# A nanobody against a PemK/MazF family toxin

A lysine projects from a loop between two strands of the target, a type II toxin-antitoxin system PemK/MazF family toxin from Actinomycetes. The binder, a nanobody, covers this loop and its surroundings. All structures and binding outcomes here are computed, not measured.

Target sequence: MRQIYKVPLDKVRPVLVLTRSGARRILKYVTVAPIVSTSSGRLSELKVGKSNGLGGDAYVSLDNVQTIEARLLDKPIGSLSEEQEKELARKITLAYDLEIFEDNS

Starting nanobody: QVKLEESGGGSVQAGGSLRLSCAASGHTDSIYGMGWFRQVPGKEREGVARIYSKFSYIWYADSVRDRFTISQDNAKNTVYLQMNSLKLEDTAIYYCTLDLDTGSVDPDDNIVWGQGTQVTVSS

Numbering runs sequentially along each chain rather than following an antibody scheme. Every swap is in the binder. Each design is built on and compared with the best design so far, and its swaps carry forward only where stated.

## D101N/G103F/I111L

In CDR3, D101 grazes target K6, G103 shares a backbone hydrogen bond with target G55, and I111 rests against the loop lysine, target K11. What do these swaps do together?

Prediction: The design underperforms in silico. F103 keeps the backbone bond and N101 still grazes K6, but L111 and binder Y52 pull back from K11. Looser packing around that lysine may be responsible, or the loss of a negative charge near K6.

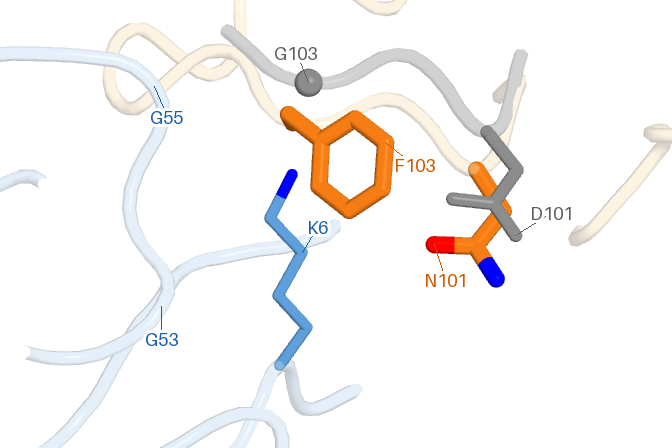
G103F and D101N beside target K6, G53 and G55, with old side chains gray, new ones orange and target residues blue. Throughout, dashed lines are the polar contacts of just the one model drawn; the text goes by what most predictions agree on, which may be fewer bonds.

## Y52I/W59M/D108W

In CDR2, Y52 lies along target P8, L9, K11 and V12 and hydrogen-bonds to that loop's backbone, while W59 covers target L9 and D10. CDR3's D108 forms a salt bridge with K11. How do these hydrophobic replacements fare?

Prediction: Binding is expected to be far weaker, and no reliable pose emerges. Removing two aromatic rings and a salt bridge probably strips too much from the grip on the loop.

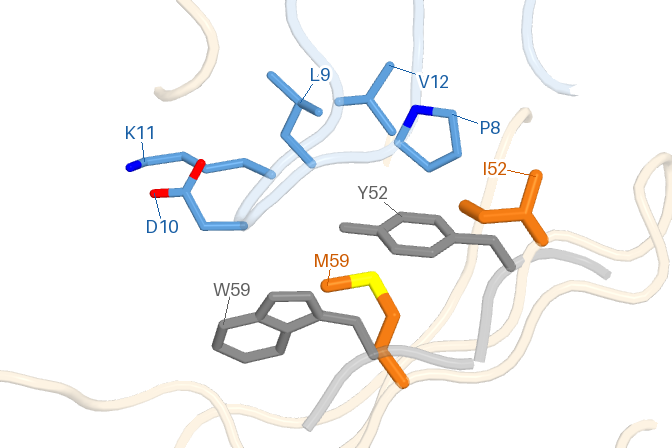
Y52I and W59M beside target P8 through V12.

## R50W/S56I/G103T

In CDR2, R50 brushes target D10, and the backbone of S56 bonds to target R71. G103 pairs with target G55. What follows from these swaps?

Prediction: The design underperforms badly in silico, with no trustworthy placement. Bulky or branched side chains may crowd the interface, but no single swap can be blamed.

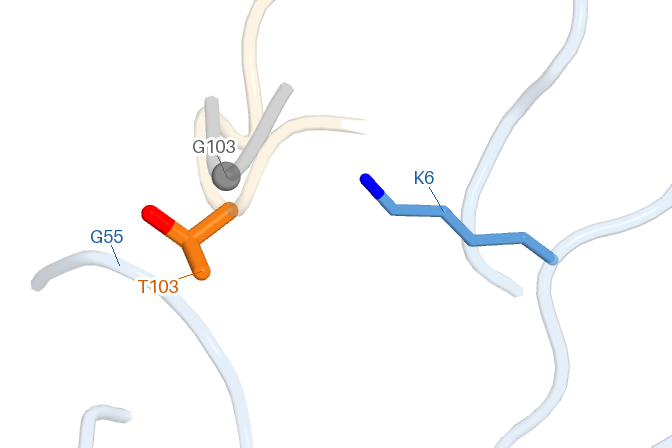
G103T beside target K6 and G55.

## S56R

Binder S56 bonds through its backbone to R71, on a target helix. What does arginine do here?

Prediction: Computed binding is essentially unchanged. R56 loses the bond and only skims R71, suggesting that this bond is dispensable.

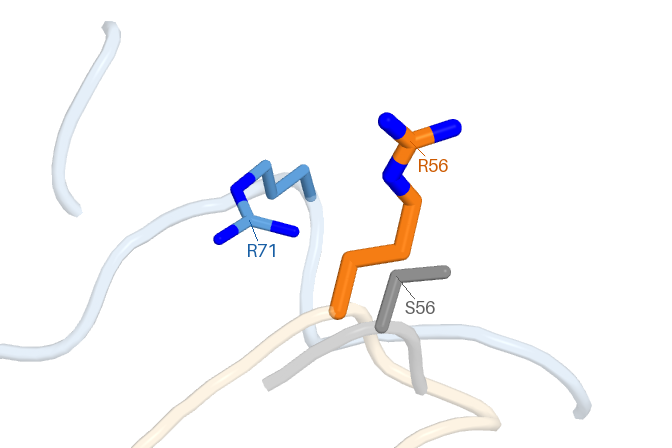
S56R beside target R71.

## Y32K

Y32 in CDR1 leans on target V12. What happens when a flexible, charged chain replaces the ring?

Prediction: The design holds level in silico. K32 has little contact with V12, binder Y52 loses some contacts with the loop, and binder F55 reaches target D74. The ring at 32 appears to contribute little.

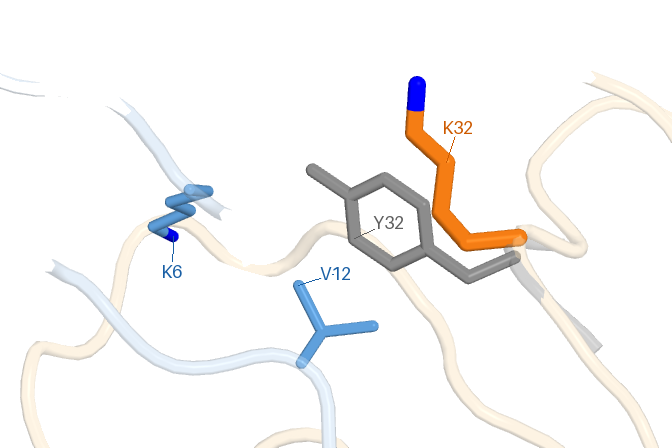
Y32K beside target K6 and V12.

## Y52F/Y57D/D106P

Y52 lines the target's lysine loop, Y57 in CDR2 covers target P8 and L72, and D106 in CDR3 grazes target S37. What is their combined effect?

Prediction: Modelled binding is much weaker, with no dependable pose. F52 lacks a hydrogen-bonding hydroxyl, D57 brings charge to a hydrophobic patch, and P106 constrains CDR3. Any of these could be the cause.

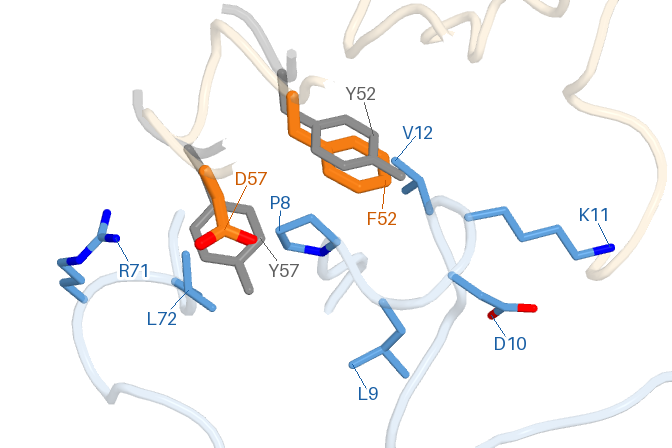
Y52F and Y57D beside target P8 through V12, R71 and L72.

## Y52E/D106H/P107K

Besides Y52 on the loop and D106 near target S37, this design changes P107, which sits against target K11 and R13. How does it compare?

Prediction: It underperforms by a wide margin in silico and cannot be placed with confidence. Glutamate probably cannot reproduce tyrosine's flat packing, and K107 may be repelled by its basic neighbours on the target.

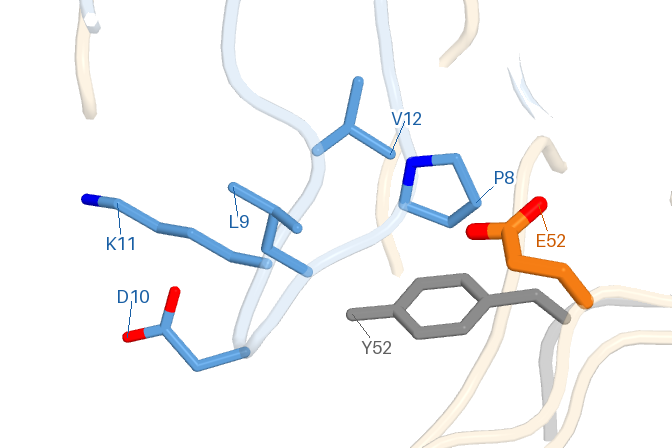
Y52E beside target P8 through V12.

## Y32L/S56Q/V105I

Y32 touches target V12 and S56 bonds to target R71. V105 in CDR3 nestles among target V36, S37, L54 and A58. What do these swaps change?

Prediction: Little changes in predicted binding. L32 and Q56 preserve the old contacts, I105 additionally reaches target G56, and binder Y52 slips off target K11. There seems to be room for the extra methyl group at 105, with no evident benefit.

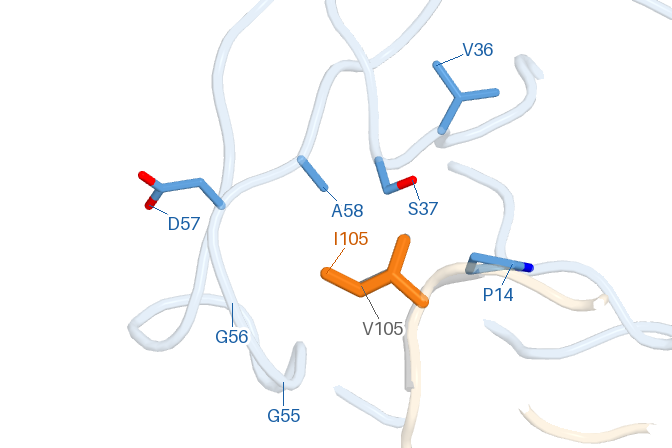
V105I beside target P14, V36, S37 and G55 through A58.

## Y32I

Y32 rests on target V12. How does a branched aliphatic side chain compare?

Prediction: The two are on a par in silico. I32 still meets V12, while binder Y52 loses its packing on target K11 and its bond to the backbone of target D10. Position 32 looks permissive.

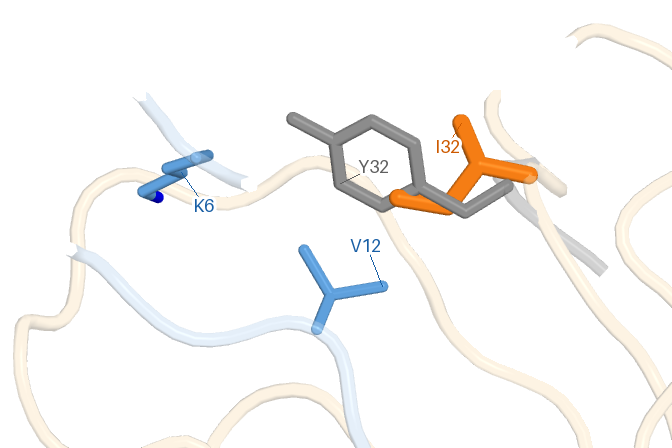
Y32I beside target K6 and V12.

## Y32F/G103S/V105T

Y32 contacts target V12, G103 bonds to target G55, and V105 packs against target V36, S37, L54 and A58. What comes of removing one hydroxyl and adding two?

Prediction: Computed binding stays about the same. F32 adds contact with target K6. S103 gives up the G55 bond, but T105 makes its own while retaining L54, and the backbone of binder S104 bonds to K6. The new bonds may offset the lost contacts.

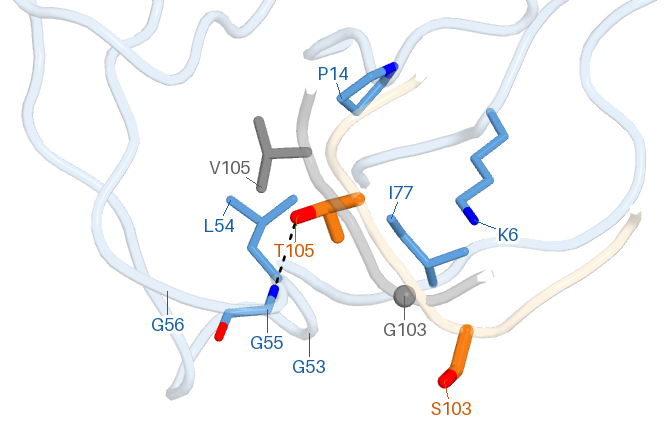
V105T and G103S beside target K6, P14, G53 through G56, and I77.

## S56D

The backbone of S56 bonds to target R71. What does an acid do here?

Prediction: The design outperforms the start in silico and becomes the best design so far. D56 keeps the backbone bond, and binder Y52 stops packing on target K11. No salt bridge appears at 56, so the contacts do not explain the gain. General attraction to R71 is plausible, although arginine at 56 carried no clear penalty.

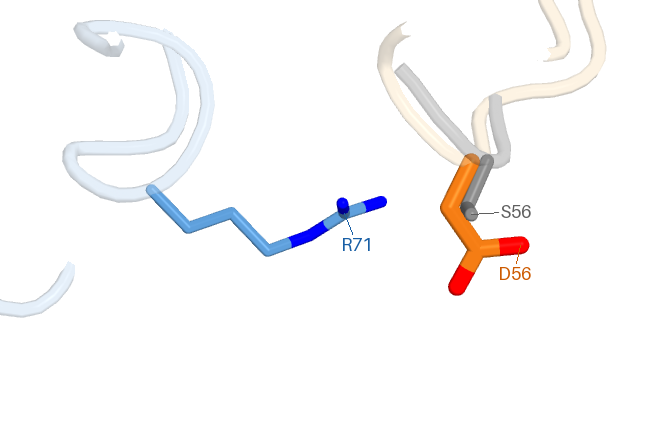
S56D beside target R71.

## T102E

With D56 in place, T102 in CDR3 has no lasting contact with the target. Does glutamate make a difference?

Prediction: Expected binding hardly moves. The backbone of E102 bonds to target K6, while binder D101 loses a salt bridge to that lysine, perhaps an even trade.

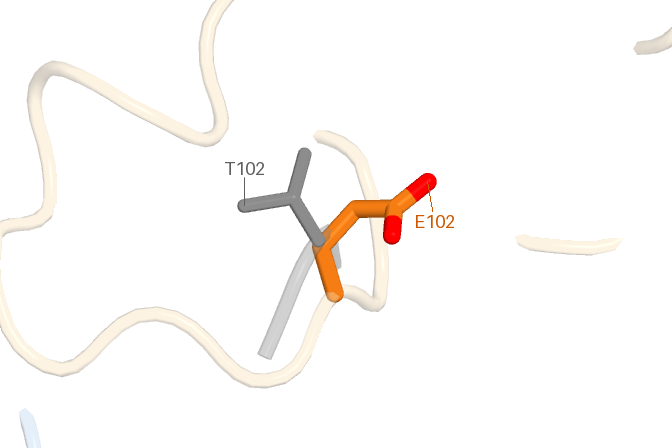
T102E, with no target residue near enough to draw.

## I111E

I111 lies against target K11. What happens when it becomes an acid?

Prediction: Modelled binding is far weaker, and the pose becomes unreliable. A nearby opposite charge is apparently not enough in this setting, and there are no dependable contacts to show why.

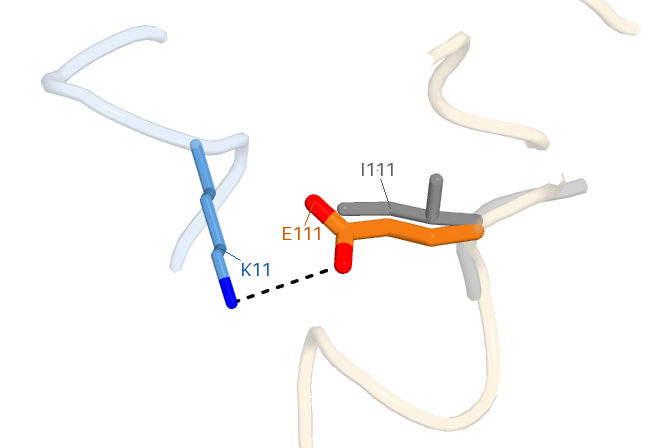
I111E beside target K11.

## S53P/S104D/I111E

S53 in CDR2 makes no consistent target contact, S104 in CDR3 brushes target K6, and I111 lies against target K11. How do these swaps behave together?

Prediction: This design outperforms the best design so far in silico, and all three swaps carry forward. E111 both packs on K11 and forms a salt bridge with it. Binder R50 and framework F37 gain contacts with target D10 or K11, while binder G103 loses its bond to target G55.

Neither P53 nor D104 holds a steady contact. Since I111E alone did poorly, one or both may shape the binder's loops so that the glutamate can fit.

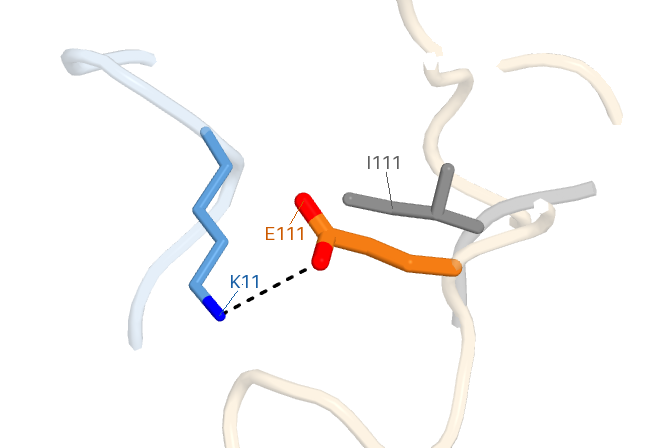
I111E beside target K11.

## L100K/T102E/D106N

In CDR3, L100 has no persistent target contact, T102 now skims target K6, and D106 skims target S37. What does rearranging the loop's charges do?

Prediction: Predicted binding is stronger, making this the best design so far. K100 and E102 make no steady contact, and N106 only brushes target P14, G55 and G56. Elsewhere, binder Y32, D104 and P107 gain packing on target K6, G55 and A58 respectively, while a few contacts with the lysine loop fade. CDR3 may be seated better, but the credit cannot be divided among the swaps.

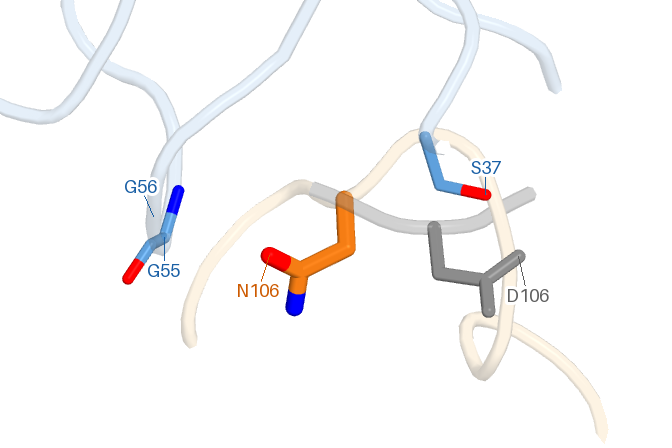
D106N beside target S37, G55 and G56.

## F55L/Y57N/P107K

F55 in CDR2 covers target P8, L72 and D74 and bonds through its backbone to target R71. Y57 also covers P8 and L72, and P107 now lies on target I35, V36, S37 and A58. What results from replacing these rings?

Prediction: The design underperforms in silico, and the pose shifts. L55 keeps the old contacts, but N57 loses P8 and K107 has no stable partner. Binder D101's salt bridge to target K6 also breaks. Lost nonpolar packing at 57 and 107 is a likely cause.

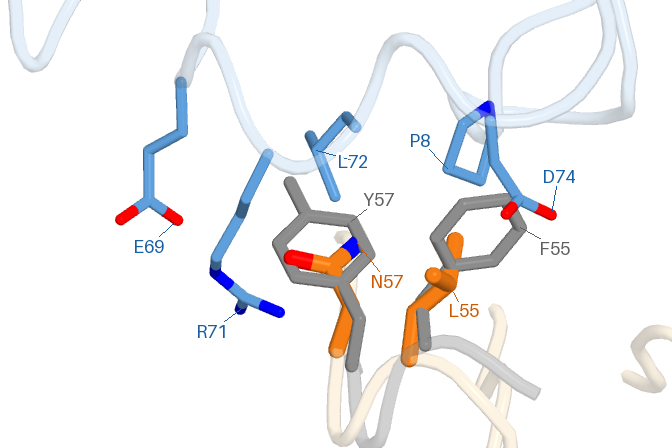
F55L and Y57N beside target P8, E69, R71, L72 and D74.

## Y57L

Y57 sits on target P8 and L72. How does leucine compare?

Prediction: Computed binding is comparable. L57 retains both contacts, though binder Y52 and D99 lose their bonds to the backbone of target V12. This patch seems to call for hydrophobic bulk, aromatic or not.

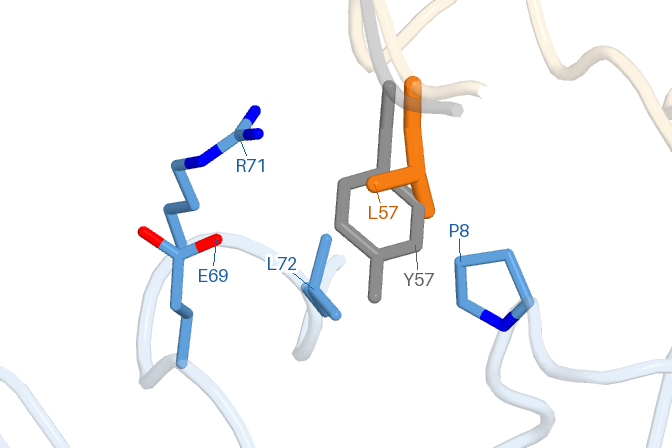
Y57L beside target P8, E69, R71 and L72.

## What this target wants

The best design overall carries S53P/S56D/L100K/T102E/S104D/D106N/I111E. Its predicted binding is far stronger than the start's, and its interface is modelled with confidence.

Final nanobody: QVKLEESGGGSVQAGGSLRLSCAASGHTDSIYGMGWFRQVPGKEREGVARIYPKFDYIWYADSVRDRFTISQDNAKNTVYLQMNSLKLEDTAIYYCTLDKDEGDVNPDDNEVWGQGTQVTVSS

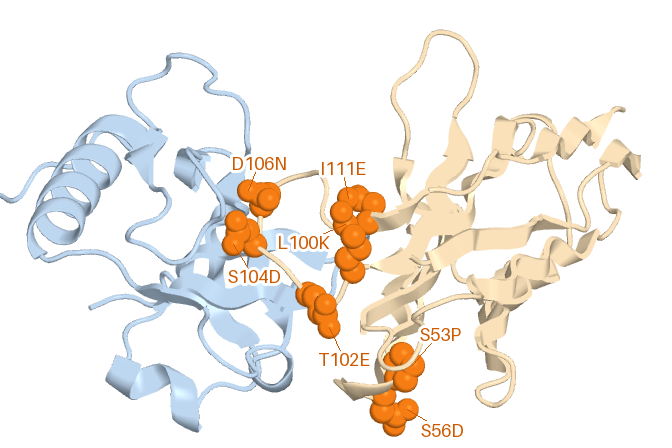
The whole final complex, with the target pale blue, the binder pale orange and side chains that differ from the start as orange spheres.

The predictions favor an aromatic grip on the target loop from P8 to V12, supplied by binder F37, Y52 and W59. Tyrosine at 52 offers both packing and hydrogen bonding. Every design replacing it did much worse, though always with other swaps.

They also favor acids facing the target's basic residues: binder D108 and E111 at K11, D101 at K6, and D56 near R71. E111 is favored only in the company of P53 and D104.

Hydrophobic side chains at binder 55 and 57 suit target P8 and L72. Compact CDR3 residues complete the site, with V105 against target K6, P14 and I77, and P107 against target I35 through S37 and A58. Binder position 32 tolerates varied side chains.

The predictions argue against combinations that put a small polar or acidic residue at 57 or lysine at 107, and against assuming that an opposite charge will help regardless of its neighbours.